Mutations in a nanobody designed against a bacteriophage head-to-tail adaptor

Target, a head-to-tail adaptor from Caudoviricetes (possibly a single domain): MHDEHKLTAVRAAAAYGERVAIFAETLPAAQGIMPEFEALGIMADVVARFRRVNGSHSIAFDRSGGSIEFRSLNSNGCRGASFDRVYVPVCTEPDKVREVLPCLNVSGGPLVGY

Starting nanobody (VHH): QVQLQESGGGLVQPGGSLRLSCTASESISNFQYIGWYRQISGKERELVARIAMSAPETDYSDSVKGRFTITRDNTKNTVYLQMNSLKRGDTAVYYCNAYRRVGNRAEHIWGQGTQVTVSS

A model of the two together, with the target as the first chain:
Amino acid sequence: MHDEHKLTAVRAAAAYGERVAIFAETLPAAQGIMPEFEALGIMADVVARFRRVNGSHSIAFDRSGGSIEFRSLNSNGCRGASFDRVYVPVCTEPDKVREVLPCLNVSGGPLVGY
Amino acid sequence: QVQLQESGGGLVQPGGSLRLSCTASESISNFQYIGWYRQISGKERELVARIAMSAPETDYSDSVKGRFTITRDNTKNTVYLQMNSLKRGDTAVYYCNAYRRVGNRAEHIWGQGTQVTVSS
Repeated sequence: MHDEHKLTAVRAAAAYGERVAIFAETLPAAQGIMPEFEALGIMADVVARFRRVNGSHSIAFDRSGGSIEFRSLNSNGCRGASFDRVYVPVCTEPDKVREVLPCLNVSGGPLVGY
Repeated sequence: QVQLQESGGGLVQPGGSLRLSCTASESISNFQYIGWYRQISGKERELVARIAMSAPETDYSDSVKGRFTITRDNTKNTVYLQMNSLKRGDTAVYYCNAYRRVGNRAEHIWGQGTQVTVSS
């Protein structure tokens, strides 16, 4: 995942309290992105809390109330969830994109290809 | 419940200035951010500027950077948008928006909008 996307996601969650979802094709692929966030120099400044729960990886920003969640396109990953910003791989199939779009219905926030 | 009162819109010549105000019915510190969106006729509503309540962060759309400035006054529960060097392309309805999380739910509160018209 390009640093530009990671920095934008961190600012959305840490400064603006947004709930961000990052999707990948598989759960291991999605969970493998979280270490890239840990390597960002700004993560110490924003008081990030990294959670590694079986089947559920996330970053919480307690100061703002925002979060970054790592989800799989192969699961029912958006059922009942509302997000302000969603990232999907640029090659994501149209049917899978349509399954993710309802996550943004309340916020009207962006769907970003990475 | 929470209400946003917008003011300061109007008619101005190109190159002129306006200052929009958005006053919340409760403390603005209760929100994650407050900002301004606009709807140019025939286009979708777009973010103009927003200011975070928990960090010294501001966001601007590229089309307004360097011309518009967003600020807040917590004692007046008010967020301001100073619009300088106005162009005909800035003509739109401007909406105040406040965002907060209530438990697991996101809550967006919208003002009713104020018209800004840039015309000679």

The target site comprises helical residues Arg11, Ala14, Ala15, Tyr16 and Val46, loop residues Gly17, Glu18, Arg63, Ser64 and Asp84, and the strand residue Gly65. Numbering is sequential along each chain and follows no antibody scheme. All structures and binding changes described here are computed predictions, not measurements. Each variant is built on, and compared with, the best design so far, called the baseline.

The first variant, R50K/T58S, alters two CDR2 residues whose contacts are unknown because the starting design cannot be placed reliably on the target. Introducing these mutations increases the predicted affinity. Binder Lys50 lies against target Tyr16 and forms a salt bridge with Glu18, while binder Ser58 hydrogen-bonds to Tyr16 through the backbone. Both substitutions are conservative, and the contacts do not show why they help. This variant becomes the baseline.

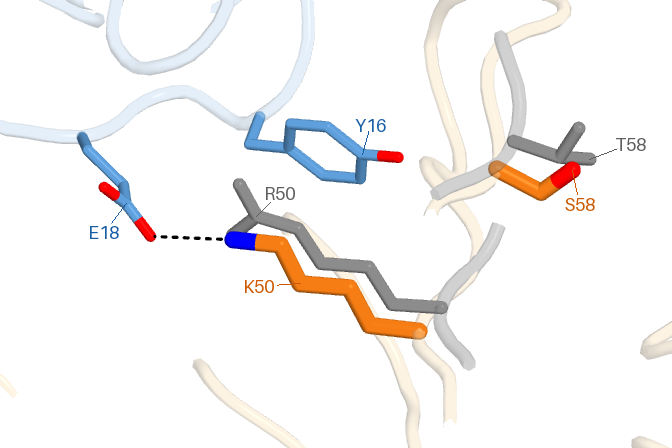
R50K/T58S beside target Tyr16 and Glu18, with old side chains in gray, new ones in orange and target residues in blue. In every panel, a dashed line is a polar contact in that particular model; some don't hold up in repeat predictions, and the text doesn't count them.

S54D/D59Y also falls in CDR2. Ser54 only grazes target Ala15, Arg63 and Ser64, whereas Asp59 pairs with target Arg11 and both contacts and hydrogen-bonds to Tyr16. Against the baseline, the variant is predicted to bind far more weakly. No reliable binding mode emerges, plausibly because tyrosine cannot offer the arginine a negative charge, although Asp54 may contribute.

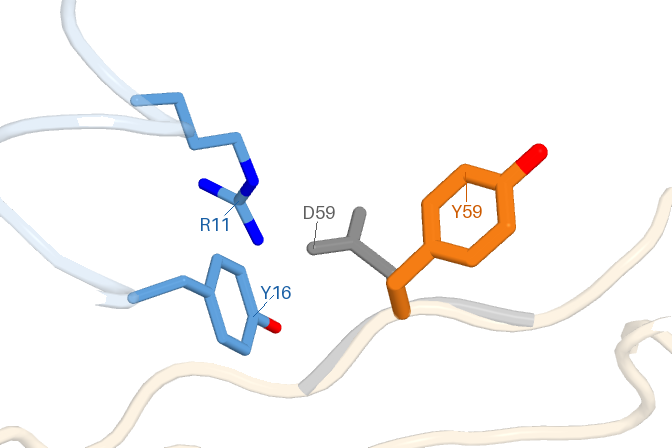
D59Y laid onto the baseline pose, with target Arg11 and Tyr16.

K50R/E57F/S58T/Y99R restores the original residues at 50 and 58 and changes two others. Glu57 rests against target Arg11 and Ala15, forming a salt bridge with the former, and Tyr99 in CDR3 hydrogen-bonds to target Asp84. The predicted effect on binding is negative. Arg50 keeps the lysine's contacts, Thr58 makes backbone bonds to target Arg11 and Tyr16, and Arg99 pairs with Asp84 while reaching Gly17 and Glu18. Phe57 gains contact with target Tyr16 but gives up the salt bridge, and binder Ala55 and Asn104 lose target Ala15 and Arg19, respectively. These losses may outweigh the gains.

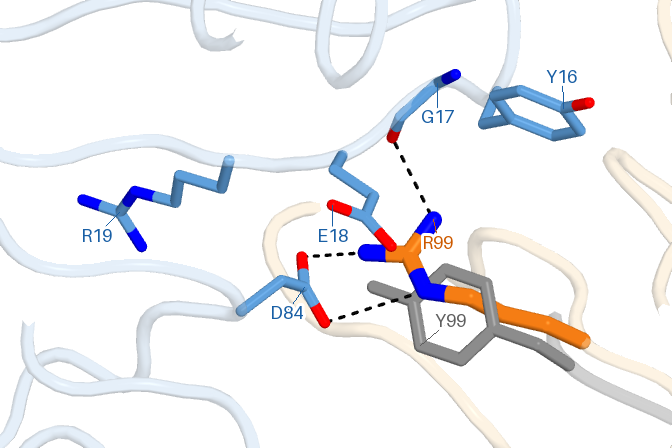
Y99R with target Tyr16, Gly17, Glu18, Arg19 and Asp84.

K50R/S54A/A55L/Y99R repeats two of those mutations and also replaces the loosely engaged Ser54 and its neighbour Ala55, which touches target Ala15. In the prediction, this variant looks like an improvement. Ala54 settles against target Arg63 and Ser64, Leu55 covers Ala14 as well as Ala15, and Arg99 pairs with Asp84. Binder Gln32 gains a bond to the target Gly17 backbone and binder Ala52 meets Ala15, although Asn104 again loses Arg19. Since K50R and Y99R also occur in the preceding variant, better nonpolar packing at 54 and 55 is a plausible source of the gain. All four mutations enter the baseline.

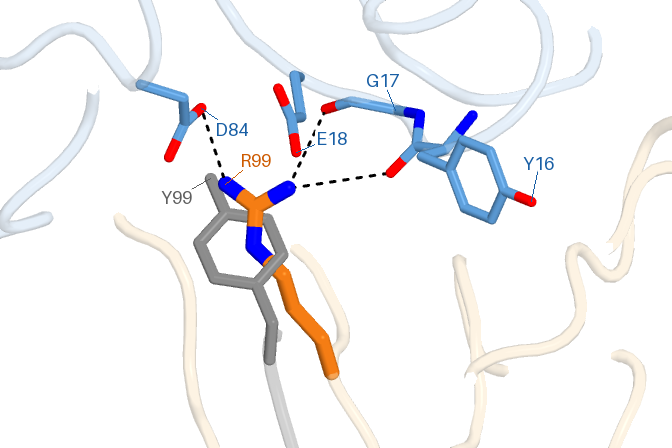
Y99R among target Tyr16, Gly17, Glu18 and Asp84.

L55H/D59P replaces the leucine covering target Ala14 and Ala15 and the aspartate engaging Arg11 and Tyr16. Carrying these mutations, the binder is predicted to bind much worse than the baseline, and it has no dependable placement. Histidine is a more polar partner for the alanines, while proline lacks both a charge and a backbone NH, so either could be responsible.

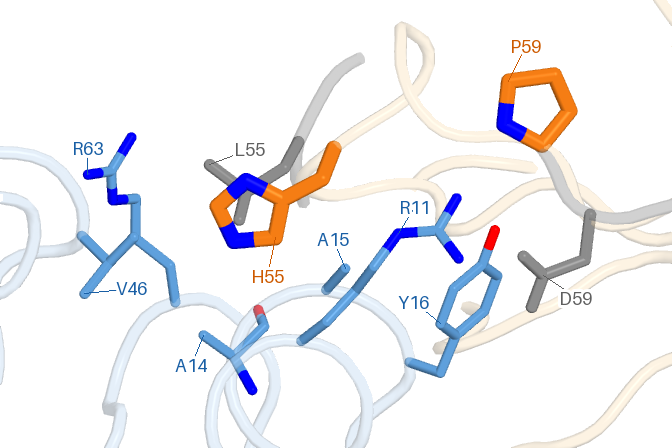
L55H/D59P laid onto the baseline pose, near target Arg11, Ala14, Ala15 and Tyr16.

In Q32N/A54E, the outgoing CDR1 glutamine hydrogen-bonds to the backbone of target Gly17 and Ser64, and the alanine sits against Arg63 and Ser64. Introducing the pair sharply decreases the predicted affinity. The shorter Asn32 keeps the Ser64 bond and touches Tyr16 but no longer reaches Gly17. Binder Arg101 also loses its Gly17 bond, while coming to rest against target Gly65. Glu54 touches target Arg63 without forming a salt bridge, so its charge appears to bring little in return.

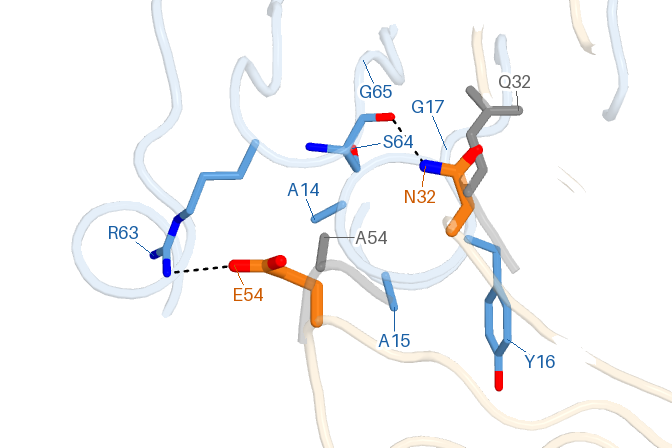
Q32N/A54E with target Tyr16, Gly17, Arg63 and Ser64.

Q32Y/Y33L/A52I/L55F changes Gln32 again, along with three residues facing the target helix: Tyr33 on Tyr16, Ala52 on Ala15 and Tyr16, and Leu55 on Ala14 and Ala15. Compared with the baseline, modelled binding is much weaker. Leu33 and Ile52 keep their partners and Phe55 extends to target Arg11 and Val46, but the pose shifts. Tyr32 meets target Arg63 and Ser64 without the glutamine's hydrogen bonds, binder Arg50 loses Tyr16 and Glu18, and Ala54 loses Arg63. The added bulk probably displaces the binder from these contacts.

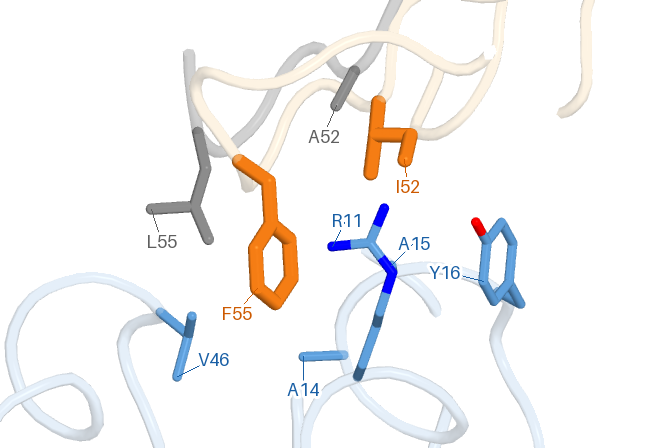
A52I and L55F near target Arg11, Ala14, Ala15, Tyr16 and Val46, with the old binder laid onto the new pose.

R50K/L55K puts lysine in place of the arginine paired with target Glu18 and the leucine over Ala14 and Ala15. The predicted outlook for binding is strongly negative, with no convincing complex. An earlier baseline accommodates Lys50, so the likelier cause is a charged Lys55 facing two nonpolar methyl groups.

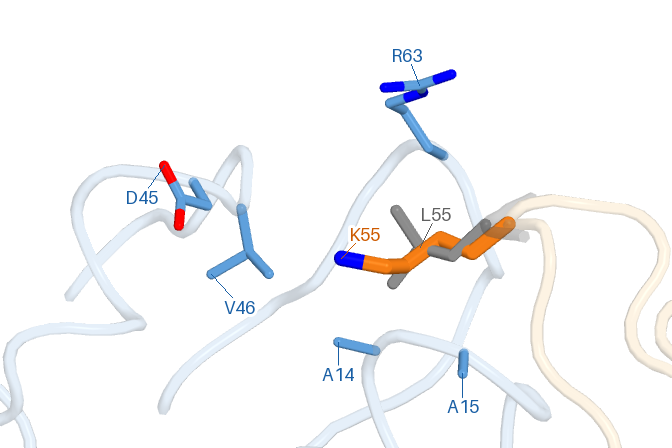
L55K with target Ala14, Ala15, Asp45, Val46 and Arg63.

E57I/S58T/R99L/R101G spans two loops. Glu57 and Ser58 engage target Arg11 and Tyr16, Arg99 pairs with Asp84, and Arg101 bonds to the backbone of Gly17 and Gly65. As modelled, this variant looks like a large step backward, and its position on the target is unresolved. Removing the side chains behind two salt bridges at once may be too costly, but no single mutation can be blamed.

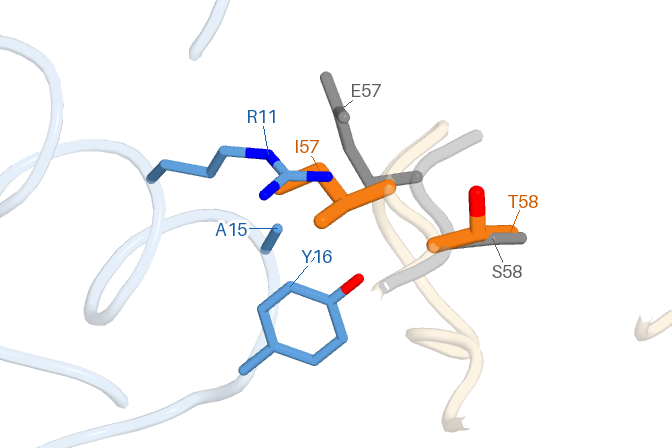
E57I/S58T laid onto the baseline pose, with target Arg11, Ala15 and Tyr16.

A54L/E57K enlarges the residue against target Arg63 and Ser64 and reverses the charge of the glutamate paired with Arg11. With these mutations, the binder is expected to bind far worse than the baseline. Lys57 brings a positive charge close to target Arg11, and Leu54 retains only Ser64. Binder Gln32, Leu55 and Ser58 lose contacts with target Gly17, Ala14 and Tyr16, respectively. Repulsion and crowding may together loosen the interface.

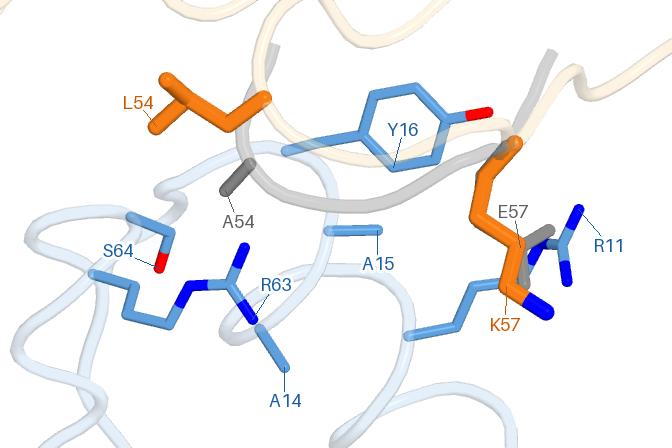
A54L/E57K with target Arg11, Ala15, Arg63 and Ser64.

A54V/D59K alters the same alanine and another partner of target Arg11, Asp59. Introducing these mutations greatly lowers the predicted affinity and leaves no well-defined pose. Lysine would replace attraction to the arginine with repulsion, and branched valine may fit poorly where alanine sits.

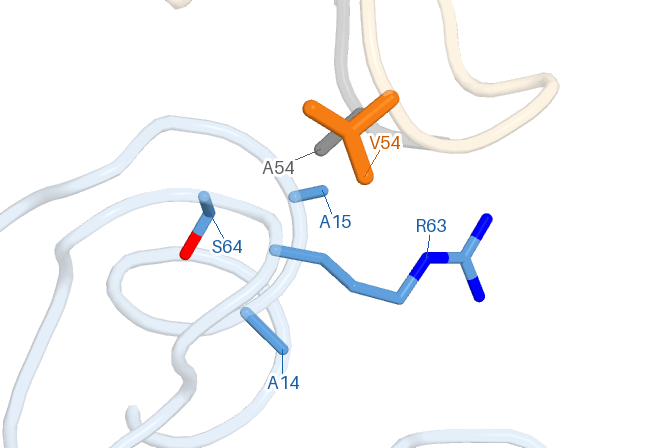
A54V with target Ala14, Ala15, Arg63 and Ser64.

A54S/L55A returns the residues against target Arg63/Ser64 and Ala14/Ala15 to their starting identities. Relative to the baseline, the variant is predicted to bind much more weakly. Ser54 touches only target Ser64, and Ala55 only Ala15. Because Arg50 and Arg99 remain, this reversion shows that Ala54 and Leu55 matter as a pair, probably through their wider packing, without separating their contributions.

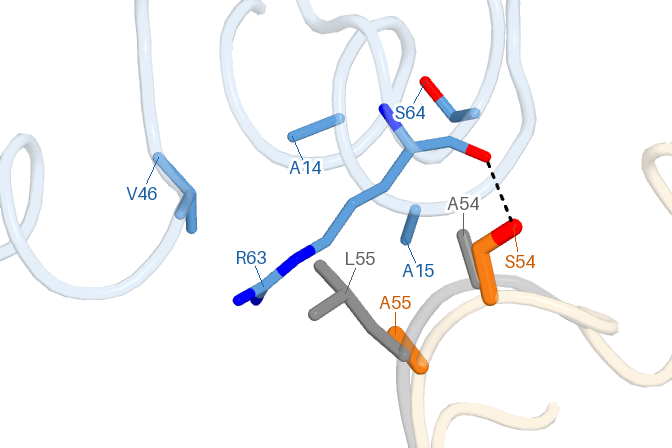
A54S/L55A with target Ala14, Ala15, Arg63 and Ser64.

L55Y/E57P/S58Y/D59G rewrites the CDR2 stretch that runs along target Arg11, Ala14, Ala15 and Tyr16. Its predicted effect on binding is strongly unfavorable, and no credible pose is found. Both acidic partners of target Arg11 are gone, and proline and glycine may alter the backbone that hydrogen-bonds to Tyr16.

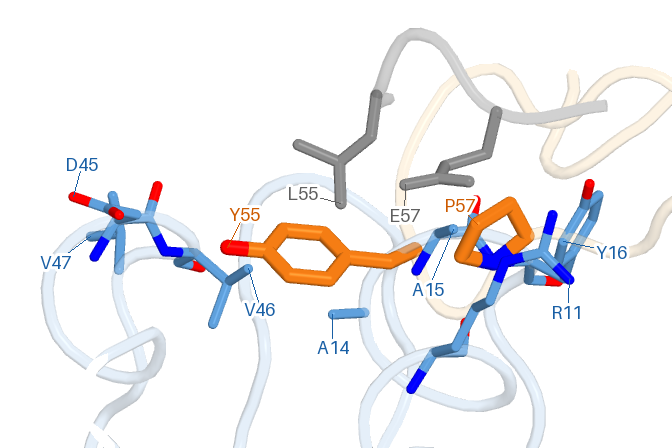
L55Y and E57P laid onto the baseline pose, near target Arg11, Ala14, Ala15 and Tyr16.

A54L/L55M exchanges the alanine at target Arg63 and Ser64 and the leucine at Ala14 and Ala15 for other nonpolar residues. The prediction makes this a step backward. Met55 preserves both alanine contacts, but Leu54 again loses target Arg63 and binder Gln32 separates from Gly17, suggesting that leucine is too large at 54. The drop is smaller than for A54L/E57K, consistent with an added penalty from Lys57 there.

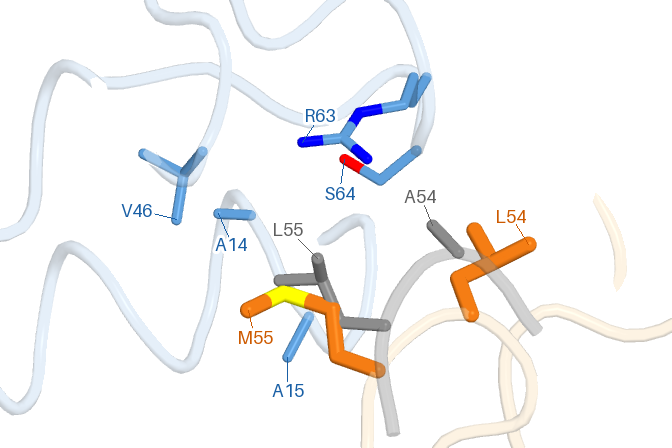
A54L/L55M with target Ala14, Ala15, Val46, Arg63 and Ser64.

R50K/I51F/S58R/R101D replaces Arg50, paired with target Glu18; Ile51, which only brushes Tyr16; Ser58, backbone-bonded to Arg11 and Tyr16; and Arg101, bonded to Gly17 and Gly65. Carrying all four mutations, the binder is predicted to bind far worse and cannot be positioned with confidence. Asp101 would bring negative charge toward target Glu18 and Asp84, and Arg58 positive charge toward Arg11, but the cause remains uncertain.

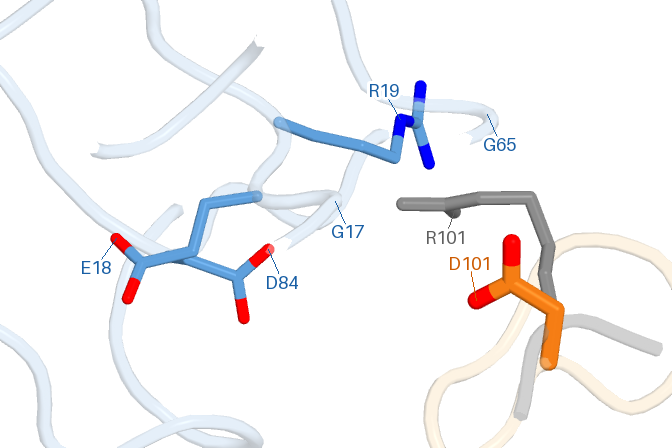
R101D with target Gly17, Glu18, Arg19, Gly65 and Asp84.

Y33W/E57V changes the aromatic residue on target Tyr16 and the glutamate that contacts Arg11, Ala15 and Tyr16. Introducing them leaves the predicted affinity about unchanged. Trp33 still meets Tyr16 and Val57 touches all three of the glutamate's partners, although the salt bridge and the backbone bonds from 57 and 58 to Tyr16 disappear. That salt bridge therefore seems dispensable here, perhaps because Asp59 remains or tryptophan compensates. The baseline is retained.

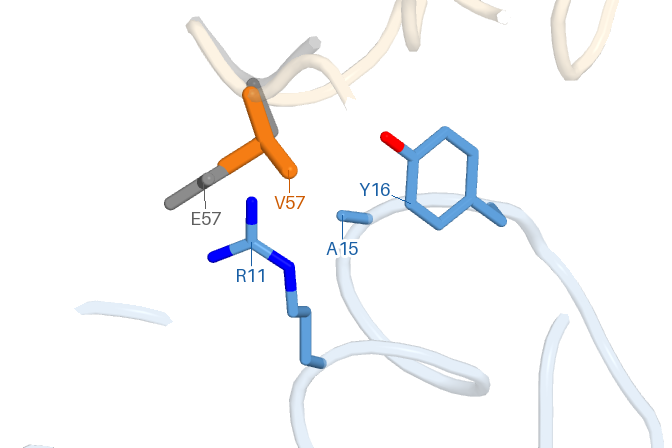
E57V with target Arg11, Ala15 and Tyr16.

A54Q/D59F replaces the alanine beside target Arg63 and Ser64 and the aspartate paired with Arg11. Versus the baseline, computed binding is much weaker, with no settled pose. Phenylalanine cannot form the salt bridge and glutamine may crowd position 54, though the two effects cannot be separated.

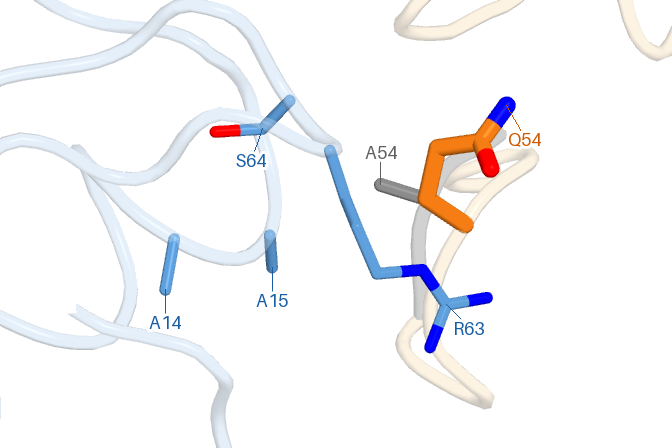
A54Q with target Ala14, Ala15, Arg63 and Ser64.

R101L/G103N lies in CDR3, where Arg101 hydrogen-bonds to the backbone of target Gly17 and Gly65 and Gly103 makes no lasting contact. The predicted outlook for binding is positive. Leu101 gives up the hydrogen bonds and lies against target Gly65, while Asn103 stays clear of the target. Leucine may cover the glycine at less desolvation cost than arginine, although an effect of Asn103 on loop shape cannot be excluded. Both mutations enter the baseline.

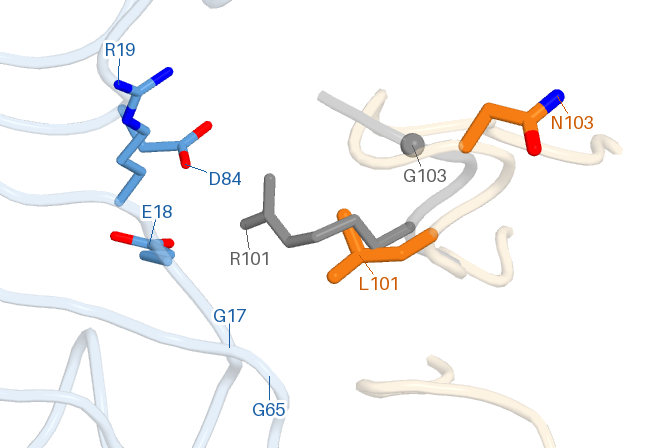
R101L/G103N with target Gly17, Glu18, Arg19, Gly65 and Asp84.

N104G/R105Q changes two CDR3 residues that have no persistent target contact. In the prediction, it makes no appreciable difference. The new residues also stay off the target, which probably explains the tolerance, and the baseline is retained.

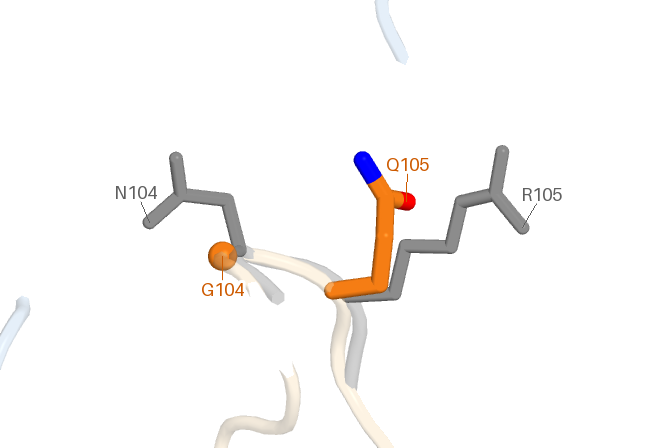
N104G/R105Q, with no target residue close enough to be drawn.

The best design carries S54A/A55L/T58S/Y99R/R101L/G103N relative to the start, position 50 having returned to arginine. It is predicted to bind far better than the starting nanobody, with moderate confidence in the modelled interface.

Final sequence: QVQLQESGGGLVQPGGSLRLSCTASESISNFQYIGWYRQISGKERELVARIAMALPESDYSDSVKGRFTITRDNTKNTVYLQMNSLKRGDTAVYYCNARRLVNNRAEHIWGQGTQVTVSS

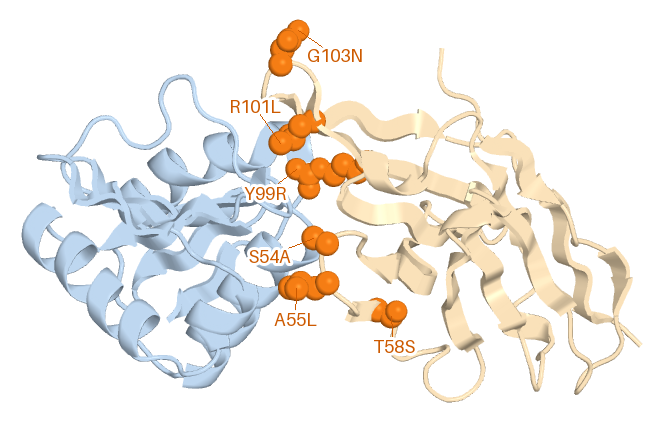
The final complex, with the target in pale blue, the binder in pale orange and side chains that differ from the start as orange spheres.

The predictions favor a binder whose CDR2 follows the target helix from Arg11 to Tyr16, with Tyr33, Arg50 and Ala52 gathered around target Tyr16 and backbone hydrogen bonds from positions 57 to 59. They favor small Ala54 against target Arg63 and Ser64 together with aliphatic Leu55 over Ala14 and Ala15. Complementary charges surround this packing: binder Asp59 for target Arg11, a basic residue at 50 for Glu18, and Arg99 for Asp84. Binder Gln32 has the reach to bond to the backbone of both target Gly17 and Ser64, and leucine at 101 suits Gly65. Valine at 57 is tolerated alongside Trp33, and positions 104 and 105 appear permissive.

The predictions disfavor replacing Asp59 or Gln32, enlarging residue 54, placing a charged or aromatic residue at 55, and bringing positive charge near target Arg11. Each of these was tested only alongside other mutations, so the preferences are inferred from recurring patterns.